The target is an HNH endonuclease signature motif containing protein.

Target sequence: MSPAPQRPIHPVIAALTPAEHAAFLHRFHSKVQPNPDTGCHEWAAAACHLGYGRFGIDNRTYLAHRVAWTLAHGKDIPDGLQIDHRCRNPRCVNPDHLDAVTARDNTLASNAPTALNAAKFACDRGHLLIGHNLMTGPTGKRRCRICTNANTRRYQARRRLAAEVAAYNAAVAHGETPAPIRIHIRQRETSTHPNP

Starting minibinder sequence: MEIDIEIDQNLPDGLIKVKARLTVGEDFMNAVFYMSRNGDEFEVLDSYIASDDDPDDPYDYGHEISDDELLIFRFMKPEVLQEVKEYLLAQ

Here is the predicted structure of the unmutated complex.
Amino acid sequence: MSPAPQRPIHPVIAALTPAEHAAFLHRFHSKVQPNPDTGCHEWAAAACHLGYGRFGIDNRTYLAHRVAWTLAHGKDIPDGLQIDHRCRNPRCVNPDHLDAVTARDNTLASNAPTALNAAKFACDRGHLLIGHNLMTGPTGKRRCRICTNANTRRYQARRRLAAEVAAYNAAVAHGETPAPIRIHIRQRETSTHPNP
Amino acid sequence: MEIDIEIDQNLPDGLIKVKARLTVGEDFMNAVFYMSRNGDEFEVLDSYIASDDDPDDPYDYGHEISDDELLIFRFMKPEVLQEVKEYLLAQ
Repeated sequence: MSPAPQRPIHPVIAALTPAEHAAFLHRFHSKVQPNPDTGCHEWAAAACHLGYGRFGIDNRTYLAHRVAWTLAHGKDIPDGLQIDHRCRNPRCVNPDHLDAVTARDNTLASNAPTALNAAKFACDRGHLLIGHNLMTGPTGKRRCRICTNANTRRYQARRRLAAEVAAYNAAVAHGETPAPIRIHIRQRETSTHPNP
Repeated sequence: MEIDIEIDQNLPDGLIKVKARLTVGEDFMNAVFYMSRNGDEFEVLDSYIASDDDPDDPYDYGHEISDDELLIFRFMKPEVLQEVKEYLLAQ
């Protein structure tokens, strides 16, 4: 399985205004839990089955440690380099634990047979590609049935929602009275002080 | 169609986080908006379609935004922002 093409990160970050950048940093760091025992900055949100954190920018998914490296260095990861974890913790996003290295330099850690074998037999979400869960697609490629079924359900839900939105927009465009939208709005309460 | 909106003003630096969910029957889509307020003016600093599994994150790894999802999001954004502005200005 070839790795997916890696989209540049720095241009997206560099285009942000100072206020937008502050909001971006807040969102990113809200998903990080420092571990004082190891010095790692642990990603506490969505991760792929190899343990790498996932983080979305402009409705596209990136690897969190690559985002962290880019934030810390203020530039794109140099062409042809990978971001390696010195701590060997794939969830870590501490830039002090991250190095930009060649694939050759990175080979020793990536050759661990157990992790490589698991990646061969599991989908990106960690479901084992065995038995009933293993499907073969039209091109002969292996597919995860659990993920395929979830994607189908989401796709069809999105189609139904889009149809309702399109009907609403069409009614407005034709000067008709569309079905009303029911709005429920609330403010999240301020947290109380902890008592001893 | 229903839109559920939660406003969180507990963030630092005057940052306002808005979580929104559009629902029709059992079907839904989540979106998140980050805003700042200066007097009666509001600025959207970040916005995205949120994951079904983690509403604080953009869409799940390995799936690109579809035309259907973009249509829904473009519909939600002005509706949500208008309601949030009216709610906060009335406080």

All structures and binding changes here are computed predictions, not measurements.

If we introduced S66T into the starting binder, should we expect it to improve?

Prediction: No, expect no meaningful change. The binder's S66 lies in a loop and has no consistent partner. Threonine adds a methyl group and rests against target Y155, while neighbouring loop residues lose contacts with target K31, R54 and G56. The starting design remains the incumbent, the best so far.

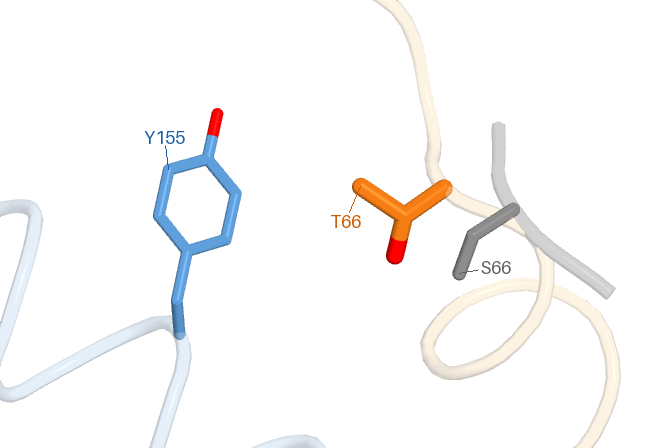
S66T with target Y155, showing the old side chain in gray, the new in orange and the target in blue. In every panel, a dashed line is a polar contact in that particular model; the discussion ignores those that don't recur across predictions.

Is the N10K variant predicted to be a stronger binder?

Prediction: Yes, stronger. In a binder loop, N10 hydrogen-bonds to target T190 and the backbone of E189. Lysine keeps the backbone bond and lies against T190, although it brings a positive charge near target R188. Elsewhere, contacts shift, with binder L22 now reaching target L161. The local changes do not clearly explain the gain. N10K is carried forward.

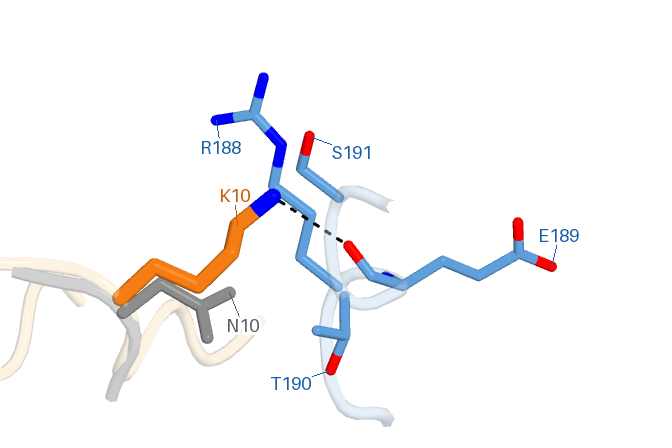
N10K with target R188, E189, T190 and S191.

Does P58D/E83Q weaken or strengthen the modelled association with the target?

Prediction: Strengthens it. The binder's loop residue P58 sits against target R54, F55, G56 and T61. Aspartate stays on G56, hydrogen-bonds to its backbone and forms salt bridges with target R27 and K31. In the binder's helix, Q83 touches target I183 just as glutamate does. The new charge pairing is a plausible cause, but neither mutation is tested alone. Both join N10K in the incumbent.

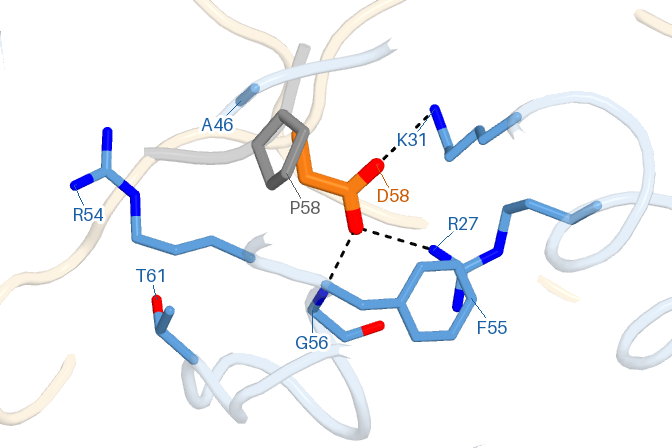
P58D with target residues including R27, K31 and G56.

Is D46N a gain, a loss or neutral for predicted binding?

Prediction: A large loss. From a binder strand, D46 lies against target R27 and forms a salt bridge with it. Asparagine is similar in size but uncharged, and it leaves R27 for target E20. This suggests that the negative charge is what matters here. The incumbent keeps D46.

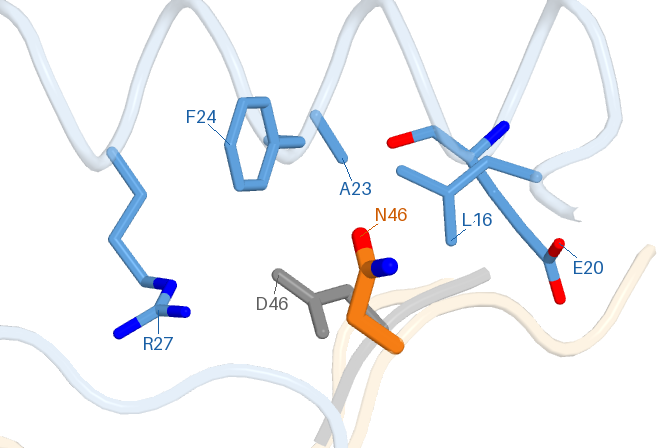
D46N with target residues including E20, A23 and R27.

Can I order E2Q without expecting to lose binding?

Prediction: Yes, binding should hold steady. E2, in the binder's first strand, forms a salt bridge with target R182. Glutamine instead hydrogen-bonds to target R182 and H184, which may compensate for the missing charge. With no advantage, the mutation is set aside.

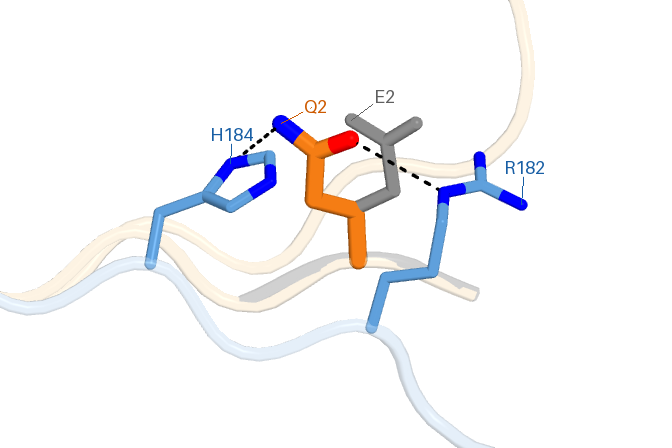
E2Q with target R182 and H184.

If we introduced K19Q, should we expect the binder to improve?

Prediction: No, expect little change. The binder's strand residue K19 sits near target R188, which is also positive. Glutamine replaces that pairing with a hydrogen bond. The chemistry looks helpful, but water may already screen the repulsion. The incumbent stands.

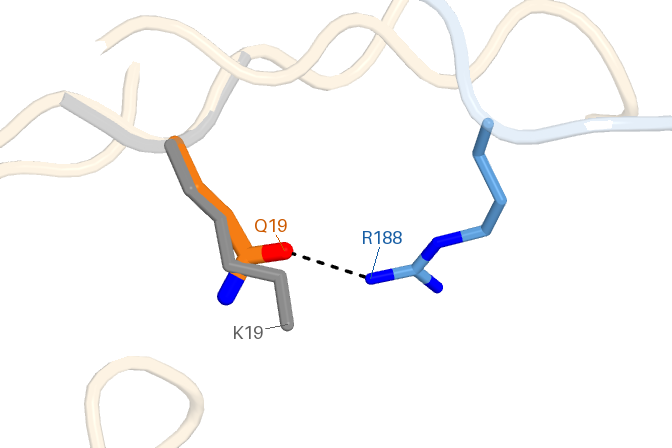
K19Q with target R188.

Is the L45F/F75Y variant expected to be a stronger binder?

Prediction: No, it is a much weaker one. The binder's strand residue L45 fits against A19, E20 and A23 on a target helix, and phenylalanine loses A23. On the binder's helix, F75 meets target V165, Y168 and I181, and tyrosine loses I181. A bulkier ring at one site or an added hydroxyl at the other could spoil the fit, but their effects cannot be separated. Neither is kept.

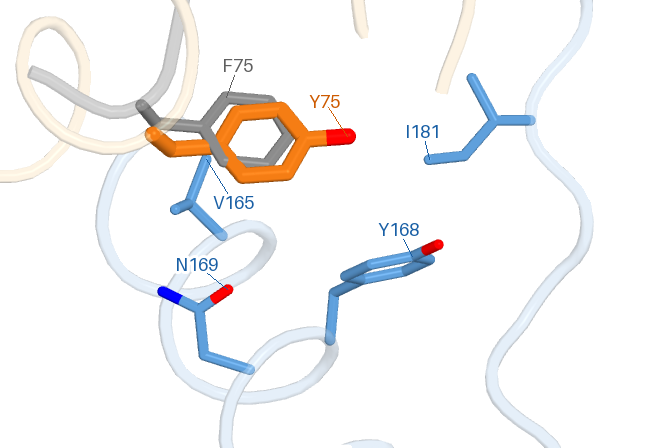
F75Y with target V165, Y168, N169 and I181.

Does K19R weaken or strengthen the computed association?

Prediction: It does neither. Arginine, like lysine, leaves the binder with a positive charge beside target R188. Together with K19Q, this suggests that charge at this position matters little. The incumbent retains K19.

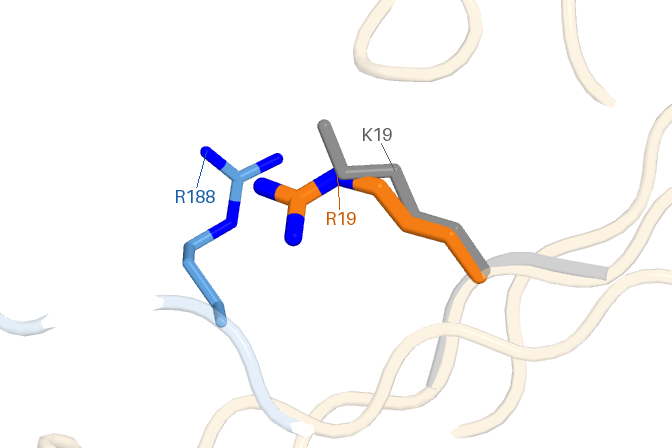
K19R with target R188.

How should we label E79D for predicted binding: gain, loss or neutral?

Prediction: Loss. The binder's helix residue E79 only grazes target I181 and I183, and the shorter aspartate grazes I181 alone. Binder I3 also loses target I183, and binder Y61 loses contacts with target N59 and R60. The faint contacts at position 79 offer little explanation. The mutation is dropped.

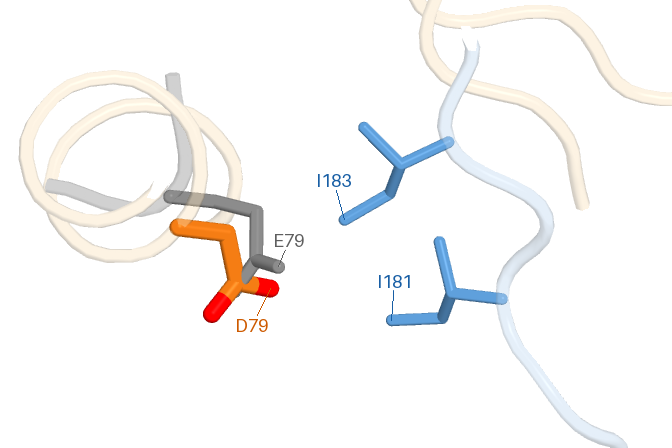
E79D with target I181 and I183.

Can I order L45E/L88F and expect binding to be preserved?

Prediction: No, binding likely drops. Glutamate at binder position 45 keeps target A19, loses A23 and places a negative charge near target E20. In the binder's helix, L88 merely brushes target Q187, and phenylalanine finds no lasting partner. Repulsion and poorer packing at position 45 are plausible causes, though L88F may contribute. The incumbent is unchanged.

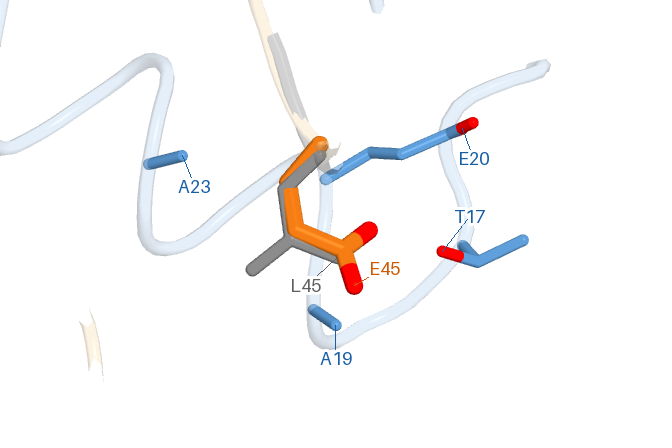
L45E with target T17, A19, E20 and A23.

If we introduced E2W/D56E, should we expect an improvement?

Prediction: No, expect no meaningful change. Tryptophan at binder position 2 still lies against target R182 but cannot form glutamate's salt bridge, which again appears dispensable. The binder's loop residue 56 bonds to target K31 through its own backbone, so the longer side chain leaves that bond intact. Neither mutation is adopted.

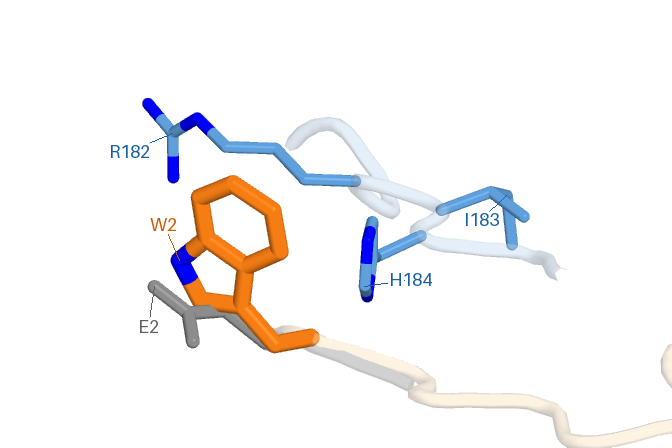
E2W with target R182, I183 and H184.

Is the I3A/L15F variant modelled as a stronger binder?

Prediction: No, it binds about as well. Alanine at binder position 3 gives up isoleucine's packing against target I181 and I183 but keeps the backbone hydrogen bonds to target R182 and H184. In a binder loop, F15 retains leucine's contacts with target A23 and H26 and adds A22. Both mutations may be harmless, or their effects may cancel. The incumbent stays.

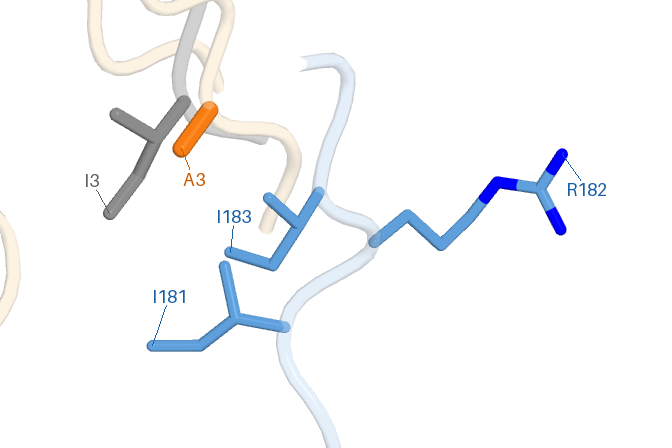
I3A with target I181, R182 and I183.

Does Y59E/Y61M weaken or strengthen the predicted association?

Prediction: Weakens it. In the binder's long loop, Y59 leans on target R154, while Y61 touches target N59 and R60 and hydrogen-bonds to N59 and T61. Those contacts disappear: E59 forms a salt bridge with target R27, and M61 moves to target R54. Binder D58 loses its own bridge to R27, so the new acid may simply compete with it. Either mutation could be responsible, and neither is retained.

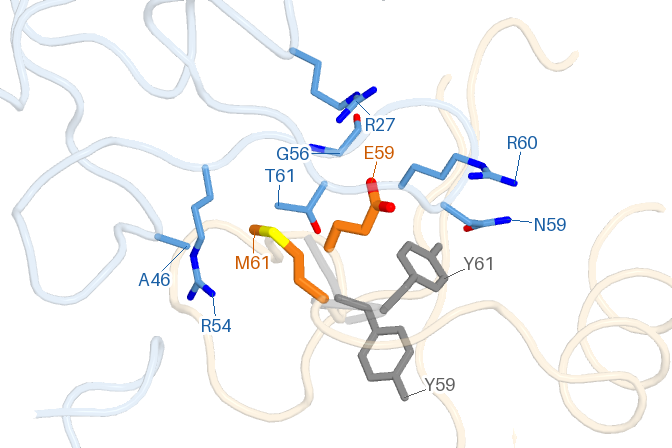
Y59E/Y61M with target residues including R27, R54, N59 and R60.

Does L45W count as a gain, a loss or neutral for computed binding?

Prediction: A large loss. Tryptophan on the binder keeps target A19 and E20 but loses leucine's contact with A23, as phenylalanine and glutamate do. This design isolates position 45 and suggests that leucine's shape suits the target helix better than a large ring. The incumbent keeps L45.

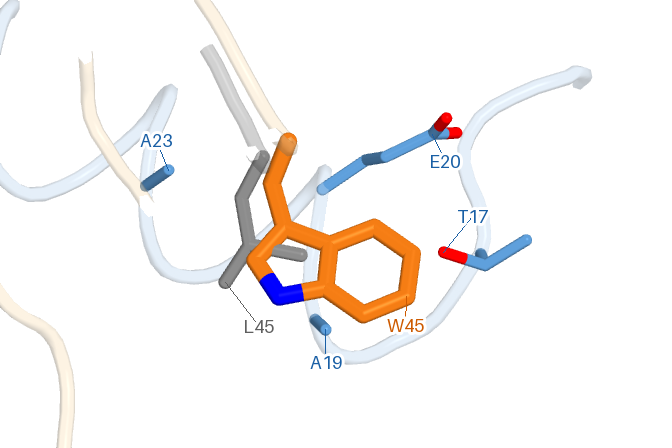
L45W with target T17, A19, E20 and A23.

Can I order L11F/D46G without expecting binding to suffer?

Prediction: No, binding likely drops sharply. The binder's loop residue 11 touches target H26 as either leucine or phenylalanine. Glycine at binder position 46 removes both the packing and the salt bridge with target R27, and may also loosen the strand. The parallel with D46N points to position 46, although L11F is not tested alone. Both are discarded.

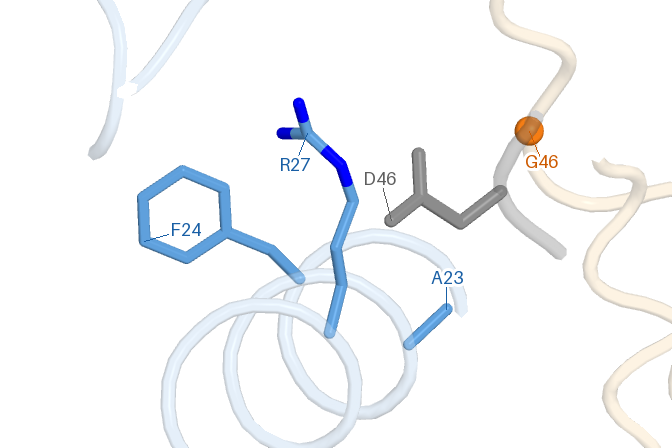
D46G with target A23, F24 and R27.

The best design overall is N10K/P58D/E83Q, predicted to bind far better than the start, with a confidently modelled interface.

Final sequence: MEIDIEIDQKLPDGLIKVKARLTVGEDFMNAVFYMSRNGDEFEVLDSYIASDDDPDDDYDYGHEISDDELLIFRFMKPEVLQQVKEYLLAQ

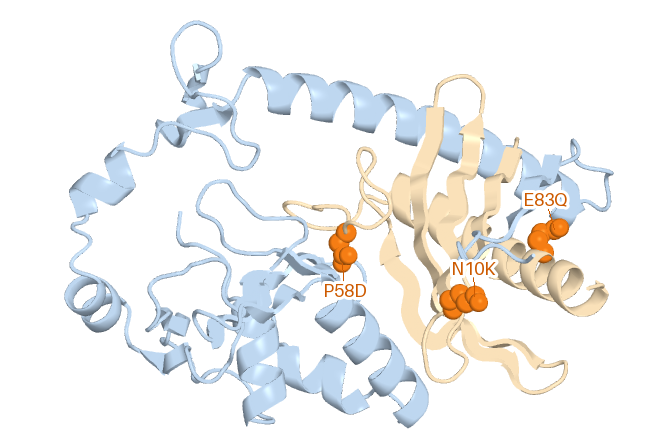
The final complex, with the target pale blue, the binder pale orange and the side chains of N10K/P58D/E83Q as orange spheres.

The predictions favor a binder that meets target R27 and K31 with acidic side chains. Aspartate at binder position 46 has the clearest support, and D58 is favored in combination with Q83. They also favor leucine at binder position 45, against target A19, E20 and A23, lysine at position 10, and glutamate over aspartate at position 79.

The modelled interface also rests on backbone pairing between the binder's first strand and target R182 to R188, and on the binder's nonpolar L71, I72 and F75 along the target helix spanning R158 to Y168. Binder positions 2, 19 and 66 tolerate the substitutions tried. The predictions argue against removing the charge at binder position 46, placing a large ring or an acid at 45, or replacing the tyrosines at 59 and 61 together.